Engineer: The target is an HPt domain-containing protein from the Bacteroidota/Chlorobiota group, and the binder is a nanobody.

Target: MKLPEDPFIRELLPEFVDTWIQDIGAQFNALIEAKNWDDLYRFGHTLKGSCFQFGLDNIAAQGIELMGYAKEHDLDNAFKMGDILRNSFVEIKTELENNPDFK

Starting design: QVQLVESGGGLVQAGGSLRLSCAASGRTSSIHVMGWFRQAQGKEREFVATIYLSSGRTYYTNSVKGRFTISRDDATNTVYLQMNSLKPEDTAIYYCAASTLPGFGILYDPLDYAYWGQGTQVTVSS

Structure prediction before any mutation:
Amino acid sequence: MKLPEDPFIRELLPEFVDTWIQDIGAQFNALIEAKNWDDLYRFGHTLKGSCFQFGLDNIAAQGIELMGYAKEHDLDNAFKMGDILRNSFVEIKTELENNPDFK
Amino acid sequence: QVQLVESGGGLVQAGGSLRLSCAASGRTSSIHVMGWFRQAQGKEREFVATIYLSSGRTYYTNSVKGRFTISRDDATNTVYLQMNSLKPEDTAIYYCAASTLPGFGILYDPLDYAYWGQGTQVTVSS
Repeated sequence: MKLPEDPFIRELLPEFVDTWIQDIGAQFNALIEAKNWDDLYRFGHTLKGSCFQFGLDNIAAQGIELMGYAKEHDLDNAFKMGDILRNSFVEIKTELENNPDFK
Repeated sequence: QVQLVESGGGLVQAGGSLRLSCAASGRTSSIHVMGWFRQAQGKEREFVATIYLSSGRTYYTNSVKGRFTISRDDATNTVYLQMNSLKPEDTAIYYCAASTLPGFGILYDPLDYAYWGQGTQVTVSS
């Protein structure tokens, strides 16, 4: 994974990652269980926009996939995105913890 | 459910100041981000400012940086927009919005916000 070069974005990246891991853990399965397609679409849209801003293009692409699954009411594939998204952010978190440029 | 009520709009001369308020009620503990958008007549609703309630971090659209300040009062679940050095192009209906999703970064798209107030008119005369 390539880390962002912008010092402002780099400063925010650890909190960004921690916040998303927490929100995926707290909210995603509830949205799936409720079949809340509007909020699942919004979840994917926010992932896409925010992750592009932070240079996390692979996760932004996962957000786009989730938007598609929400639009199509594709429950099975939307459900699988929970672990995919969480694991993607955990991988970023691990890389940040091993990078001397971050605390 | 979350309800948002804006207040503080009005008519002001160019160069003047206004402070908008947005009181949140209902299940406010689920709100992660609050923001202000504005819509001038005949235009699309556009991003003005956001505040992340956990960290206090703020973001602004370029045209208001240095003039507008978004802030919060956690005790009253109220978010403010202090608007200084107002210009006629700031004339718009100002909407408060809230998101229960993380959206950390700049949430400049209205689609990222599930809850909206009814809006308050700001008119800046030249």

How does it sit?

Analyst: Every structure and outcome here is computed, and none has been measured. Numbering runs sequentially along each chain, without an antibody scheme.

The nanobody rests against the target's helices, mostly through CDR3. Its Leu101, Pro102 and Phe104 cover a surface that includes target Phe16, Trp20 and Phe43, while its Asp109 and Asp112 hydrogen-bond to target His45. In CDR1, His32 bonds to target Asp23. In CDR2, Arg57 and Tyr59 lie against target Leu12 and Phe8, respectively. This is the working design until a mutant overtakes it.

Engineer: Take Leu101Trp/Asp112Glu. The leucine sits against target Arg42 and Phe43, and the aspartate bonds to target His45 and Thr46.

Analyst: The pair is predicted to impair binding severely. No reliable pose emerges. Both side chains grow, so crowding is plausible, but neither can be singled out.

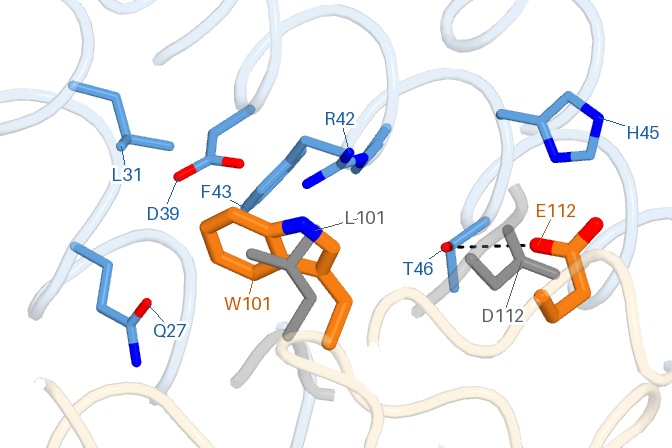
Leu101Trp/Asp112Glu near target Arg42, Phe43, His45 and Thr46, with old side chains gray, new ones orange and target residues blue. Throughout, dashed lines are the polar contacts of just the one model drawn; the text follows the consensus of the predictions, so the two can differ.

Engineer: What about Gly105Leu/Ala114Lys in CDR3? The glycine only grazes target Gln53 and Phe54, and the alanine contacts target Arg42.

Analyst: The modelled interface improves greatly, making this the working design. Leu105 nestles against target Phe8, Ile9, Gln53 and Phe54. Lys114 keeps the Arg42 contact and forms a salt bridge with target Asp39. Burying greasy surface and pairing opposite charges could both contribute.

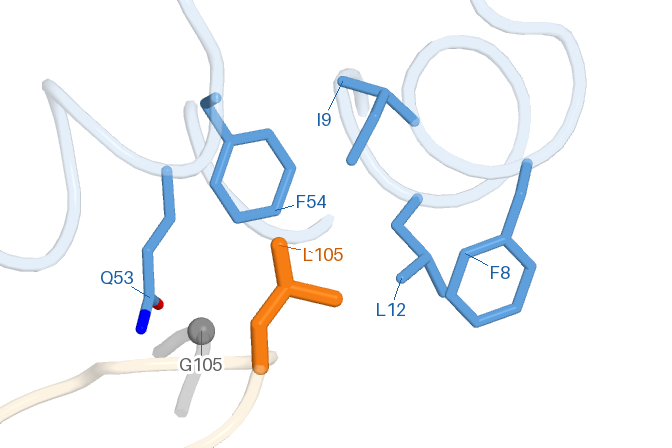
Gly105Leu beside target Phe8, Ile9, Gln53 and Phe54.

Engineer: Pro102Gln/Lys114Ala changes that lysine and a proline lying against target Thr19, Trp20 and Asp23.

Analyst: It comes out behind in the prediction. Gln102 makes a backbone hydrogen bond to Asp23 but leaves Trp20. The Asp39 salt bridge disappears, as does binder His32's bond to Asp23, and these losses probably outweigh the gain.

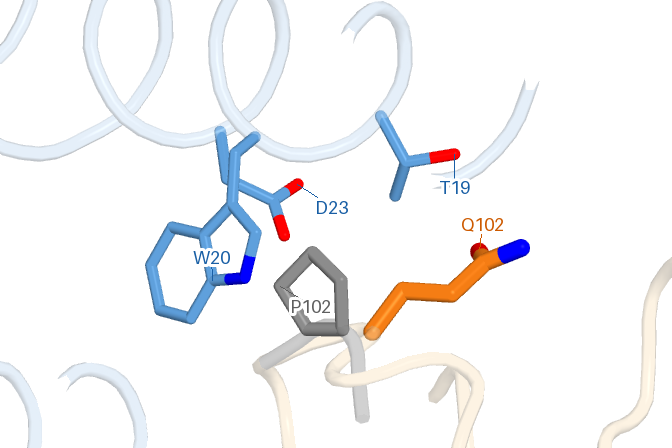
Pro102Gln with target Thr19, Trp20 and Asp23.

Engineer: And Tyr52Ser/Phe104Gly? Tyr52, in CDR2, has no consistent target contact, while Phe104 touches target Glu15, Phe16, Thr19 and Phe54.

Analyst: This is predicted to be beneficial and becomes the working design. Ser52 makes no lasting contact and Gly104 only light ones, but binder Ser54 now bonds to target Glu15, Arg57 reaches target Phe8, and Leu101 meets target Trp20. Removing bulk may let the loops settle more closely.

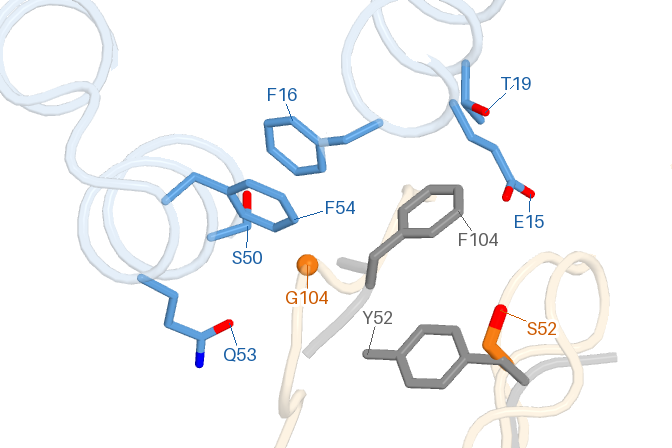
Tyr52Ser/Phe104Gly with target Glu15, Phe16, Thr19 and Phe54.

Engineer: Consider His32Tyr/Val33Ile/Gly104Phe. His32 bonds to target Asp23, its CDR1 neighbor Val33 has no stable contact, and Gly104 skims target Phe16 and Phe54.

Analyst: The modelled interface deteriorates. Tyr32 keeps the bond, Ile33 stays uninvolved, and Phe104 recovers its earlier contacts. However, binder Ser54 loses its bond to target Glu15, and Leu105 its backbone bond to target Gln53. That fits bulk at 104 being costly, though other replacements accompany it.

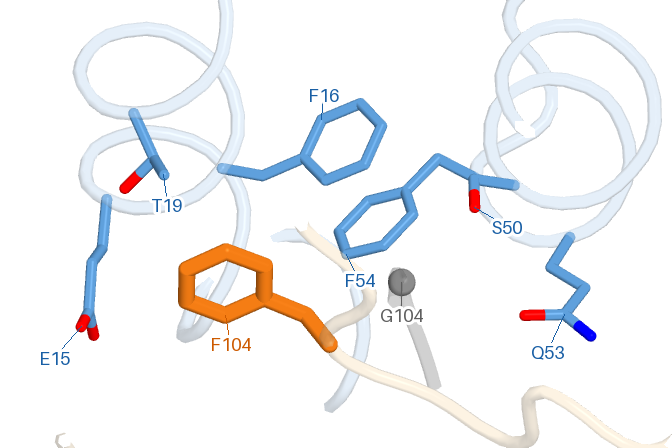
Gly104Phe among target Glu15, Phe16, Thr19 and Phe54.

Engineer: How does Ser54Ile/Thr100Arg/Leu101Arg fare? Ser54 bonds to target Glu15, Thr100 has a backbone bond to target Gln27, and Leu101 contacts target Trp20, Phe43 and Thr46.

Analyst: It is predicted to be neutral, so the working design stands. Arg101 keeps the leucine's contacts and pairs with target Asp23, and binder Gly103 gains a backbone bond to target Ser50. The bonds from binder positions 32, 54 and 100 go, so gains and losses seem to cancel.

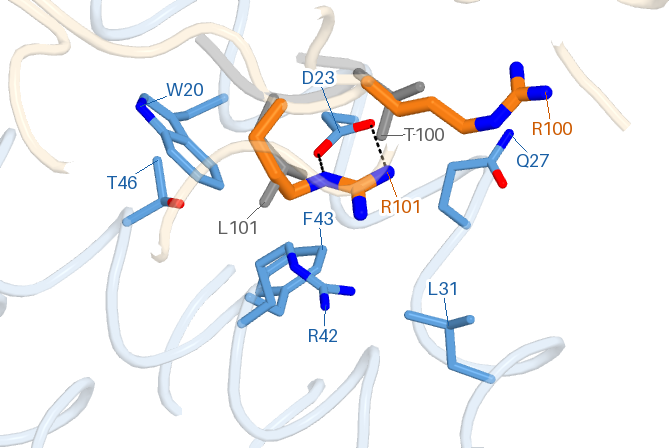
Thr100Arg/Leu101Arg near target Trp20, Asp23, Gln27 and Phe43.

Engineer: Now Met34Val/Pro102Arg. Met34, in CDR1, makes no regular target contact, and Pro102 still rests on target Thr19, Trp20 and Asp23.

Analyst: It comes out level in the prediction and is not kept. Val34 remains out of contact. Arg102 lies along target Thr19 and Gln22 and holds Asp23 by a salt bridge and a backbone bond. Binder Gly103 also bonds to Asp23, and Arg57 pairs with target Glu15. But binder His32 and Ser54 lose their bonds to those acids, which looks like an even trade.

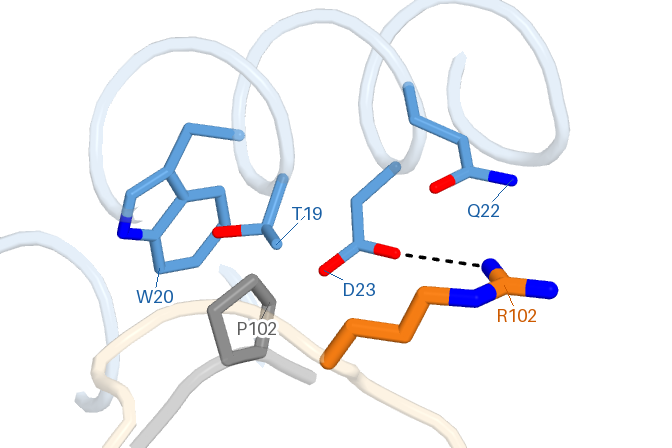
Pro102Arg with target Thr19, Trp20, Gln22 and Asp23.

Engineer: Val33Ser/Met34Val/Pro102Arg repeats that pair and also replaces Val33, which has no steady partner on the target.

Analyst: This combination is predicted to improve binding and becomes the working design. Much the same trade occurs, and binder Leu105 gains contact with target Glu15. Ser33 is the only difference from the previous mutant, so it earns the credit in this setting. It has no steady target contact itself, so it may act indirectly through loop shape.

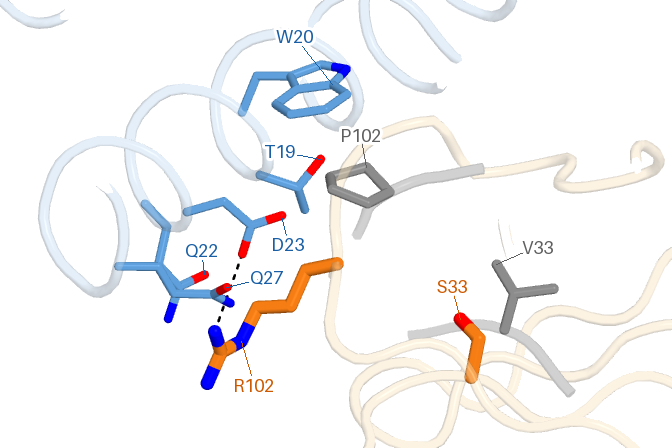
Val33Ser/Pro102Arg near target Thr19, Gln22, Asp23 and Gln27.

Engineer: What of Leu105Ile/Asp112Gly? Leu105 now lies against target Glu15 and Phe16, and Asp112 bonds to target His45 and Thr46.

Analyst: The pair is predicted to be deleterious. Ile105 retains only Phe16, Gly112 cannot make the side-chain bonds, and binder Ile106 slips off target Gln53. Either the altered branching or the missing carboxylate could be responsible.

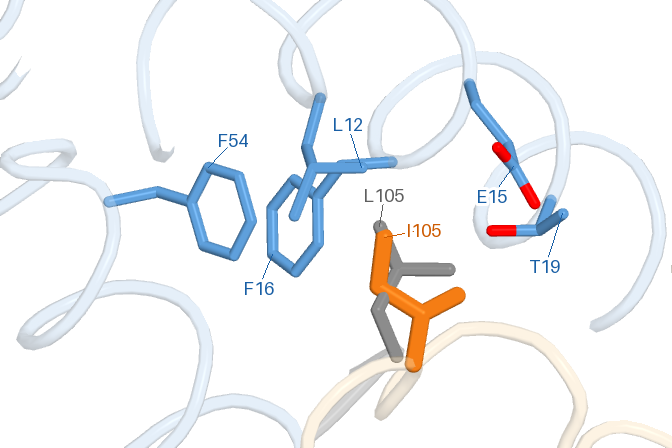
Leu105Ile beside target Glu15 and Phe16.

Engineer: Take Gly103Arg/Gly104Ser/Lys114Phe. Gly103's backbone bonds to target Asp23, Gly104 brushes target Phe16 and Trp20, and Lys114 pairs with target Asp39.

Analyst: It falls far behind in the prediction, with no dependable pose. Phenylalanine cannot form the salt bridge, and the glycines may provide a tight turn or close approach that side chains obstruct.

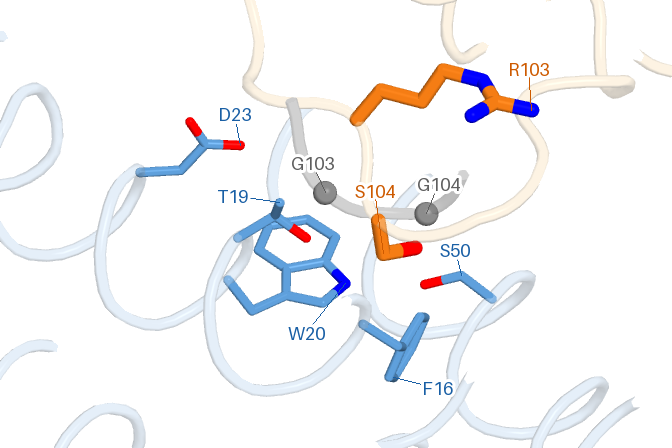
Gly103Arg/Gly104Ser laid onto the working design's pose, near target Phe16, Trp20, Asp23 and Ser50.

Engineer: And Leu101Ser/Gly103Met? Leu101 currently touches target Asp23, Phe43 and Thr46, and Gly103 has that backbone bond.

Analyst: The modelled interface deteriorates sharply. Ser101 hardly reaches the target. Met103 contacts target Phe16, Thr19 and Trp20, but the Asp23 bond is gone. The new greasy contact apparently cannot make up for the losses.

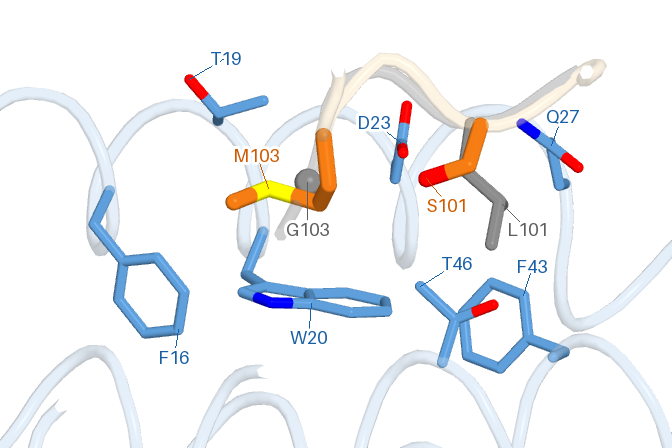
Leu101Ser/Gly103Met with target Phe16, Trp20, Asp23 and Phe43.

Engineer: Leu101Ile/Arg102Gly/Tyr113Ser alters the same leucine, the arginine paired with target Asp23, and a tyrosine that grazes target Arg42.

Analyst: It is predicted to be strongly deleterious. Ile101 still fits against target Phe43 and Thr46, and Ser113 still grazes Arg42. Gly102 keeps the backbone bond but gives up the salt bridge and side-chain packing. That is the most visible loss, though Tyr113 may also support the loop.

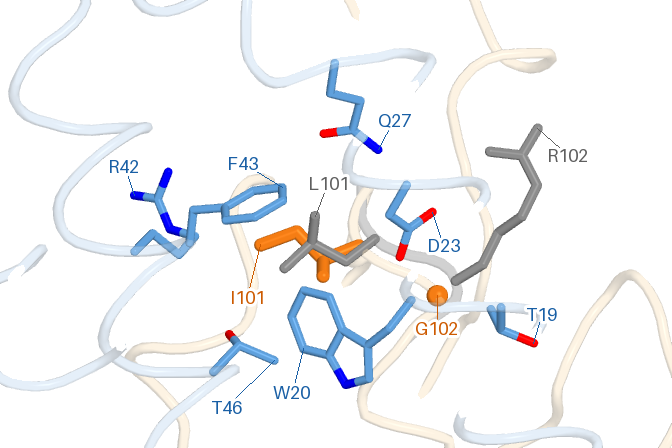
Leu101Ile/Arg102Gly near target Thr19, Asp23, Phe43 and Thr46.

Engineer: How about Leu105Gly/Tyr108Ser/Lys114Ala? Leu105 covers target Glu15 and Phe16, Tyr108 just reaches target Gln53, and Lys114 pairs with target Asp39.

Analyst: This mutant comes out well behind in the prediction. Gly105 makes only glancing contact, Ser108 none that lasts, and Ala114 touches only target Arg42. New backbone bonds to target Trp20 and Gln53 seem a poor exchange for the leucine's packing and the salt bridge.

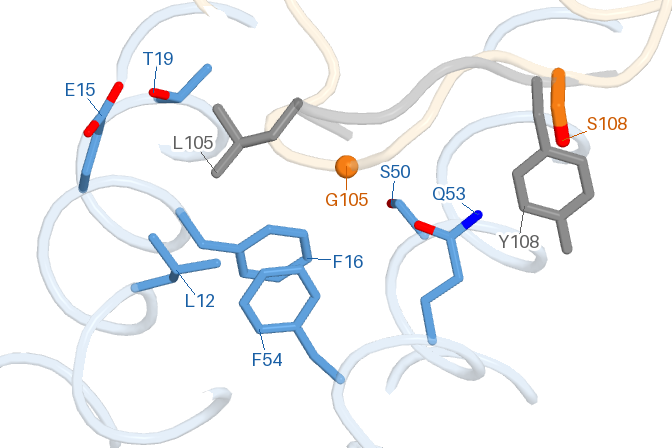
Leu105Gly/Tyr108Ser with target Glu15, Phe16, Gln53 and Phe54.

Engineer: Asp112Tyr/Lys114Tyr replaces the partner of target His45 and Thr46 along with the partner of target Asp39.

Analyst: It is predicted to impair binding heavily, and no trustworthy pose is found. Two charged anchors become bulky rings, which probably suit this polar patch poorly.

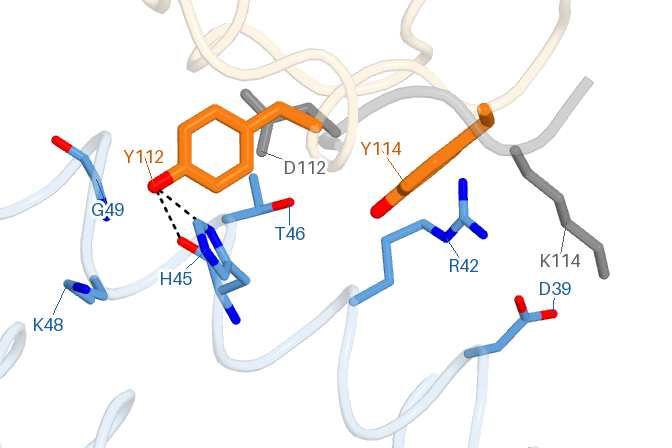
Asp112Tyr/Lys114Tyr near target Asp39, Arg42, His45 and Thr46.

Engineer: Consider Leu105His/Leu107Pro/Asp112Ala. Leu105 rests on target Glu15 and Phe16, Leu107 brushes target Thr46, and Asp112 bonds to Thr46 and His45.

Analyst: The modelled interface deteriorates badly. His105 and Pro107 have no sustained contact, and Ala112 makes no hydrogen bonds. Two attachment points go together, and proline may distort the loop between them.

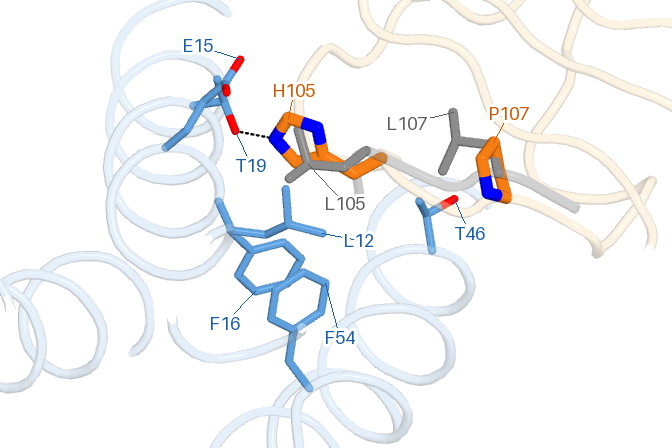
Leu105His/Leu107Pro with target Glu15, Phe16 and Thr46.

Engineer: What about Ser55Pro/Gly103Pro/Tyr113Lys? Ser55, in CDR2, lightly touches target Glu15, Gly103 bonds to target Asp23, and Tyr113 skims target Arg42.

Analyst: They are predicted to be highly deleterious together. Positions 55 and 113 keep their faint contacts. Pro103 meets target Phe16, Thr19 and Trp20 but loses the Asp23 bond, and binder Leu105 leaves Glu15 and Phe16. Proline lacks a backbone NH and restricts the chain, so it may be reshaping the loop.

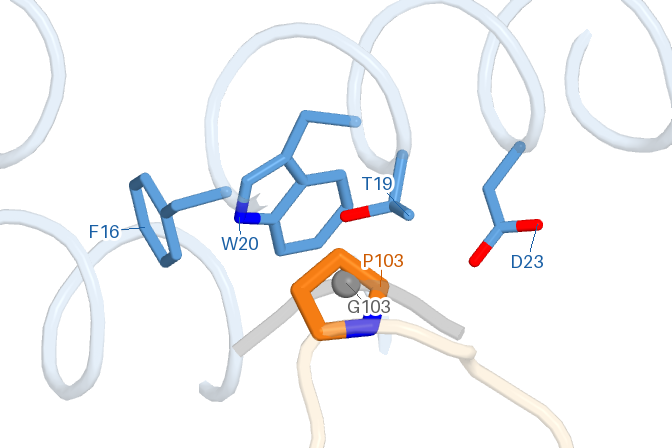
Gly103Pro beside target Phe16, Thr19, Trp20 and Asp23.

Engineer: And Leu111Tyr/Lys114Asp? Leu111 leans on target His45, and Lys114 contacts target Asp39 and Arg42.

Analyst: The prediction puts it far behind. Tyr111 adds contacts with target Tyr41 and Arg42, and Asp114 forms a salt bridge with Arg42. But Asp114 also sits near the negative Asp39, and repulsion in place of attraction is a likely cost.

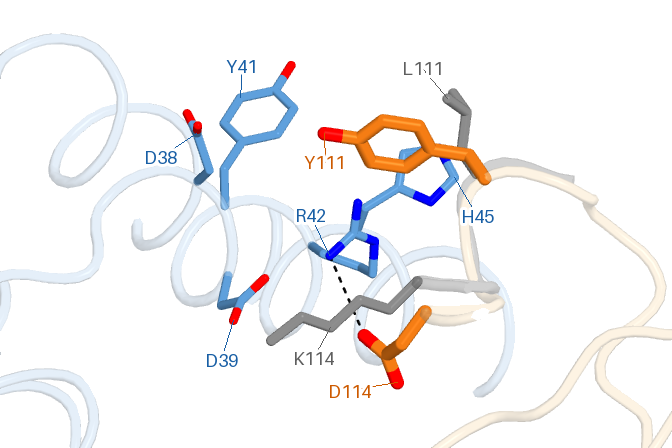
Leu111Tyr/Lys114Asp among target Asp39, Tyr41, Arg42 and His45.

Engineer: Asp112Tyr/Lys114Ile again changes the residues holding target His45, Thr46 and Asp39.

Analyst: This too is predicted to impair binding severely, leaving no credible pose. Isoleucine cannot pair with Asp39 any more than tyrosine can, though the shared Tyr112 could itself be the obstacle.

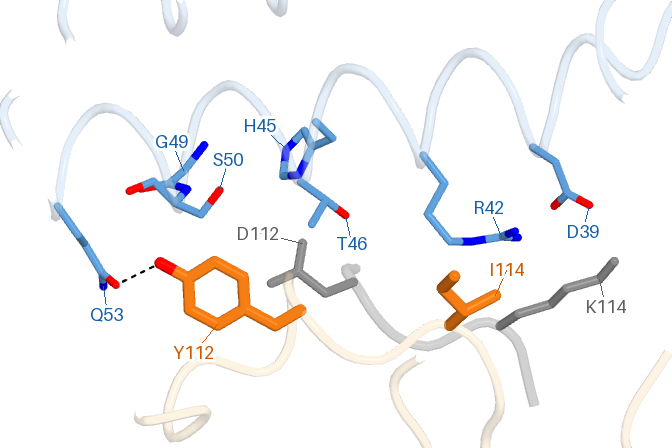
Asp112Tyr/Lys114Ile near target Asp39, Arg42, His45 and Thr46.

Engineer: Take Tyr59Leu/Tyr113Ala. Tyr59 lies against target Phe8, while Tyr113 only grazes target Arg42.

Analyst: The modelled interface deteriorates greatly. Neither new residue holds a contact, and the nanobody shifts. Its Arg57 leaves target Leu12 and Glu15, Thr100 loses target Gln27, and Leu101 moves over to Glu15 and Phe16. The tyrosines may help set the orientation, through aromatic packing at 59 or loop support at 113.

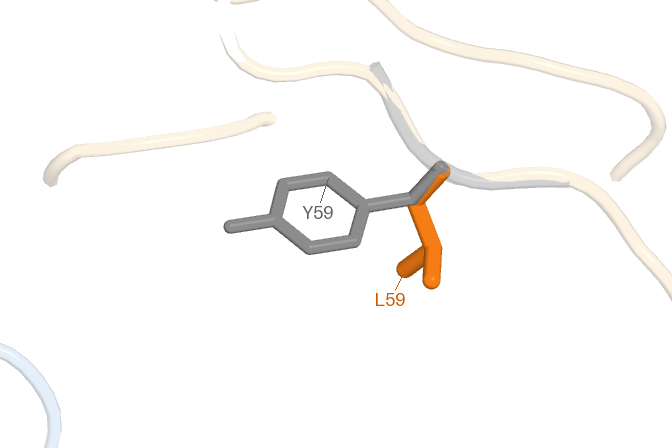
Tyr59Leu with the old binder laid onto the new pose, where no target residue is close enough to be drawn.

Engineer: Which design is best overall?

Analyst: The one carrying Val33Ser/Met34Val/Tyr52Ser/Pro102Arg/Phe104Gly/Gly105Leu/Ala114Lys. It comes out far ahead of the start in the prediction, with a confidently modelled interface.

Final design: QVQLVESGGGLVQAGGSLRLSCAASGRTSSIHSVGWFRQAQGKEREFVATISLSSGRTYYTNSVKGRFTISRDDATNTVYLQMNSLKPEDTAIYYCAASTLRGGLILYDPLDYKYWGQGTQVTVSS

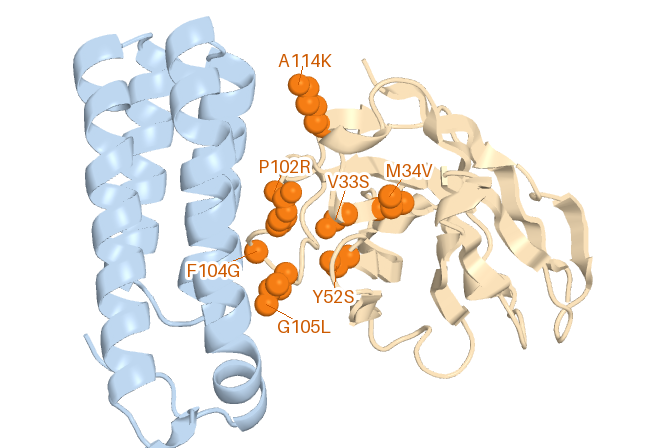
The whole final complex, with the target pale blue, the binder pale orange and the side chains that differ from the start as orange spheres.

Engineer: So what does this target want from a binder?

Analyst: The predictions favor a CDR3 that combines greasy packing with matched polar partners. That means leucine at 105 against target Phe16, a long side chain such as leucine at 101 against target Phe43, Asp112 bonding to target His45 and Thr46, and Lys114 opposite target Asp39. Arg102 pairs with target Asp23, though its mutant pulls ahead only with Ser33. In CDR2, Arg57 meets target Glu15 and Tyr59 covers target Phe8.

They favor keeping glycine at 103 and 104, and disfavor replacing Asp112 or removing the positive charge at 114. Tyr113 also looks worth keeping despite its light contact. Because the replacements come in groups, most of these preferences are inferences, and extra contacts alone do not promise better predicted binding.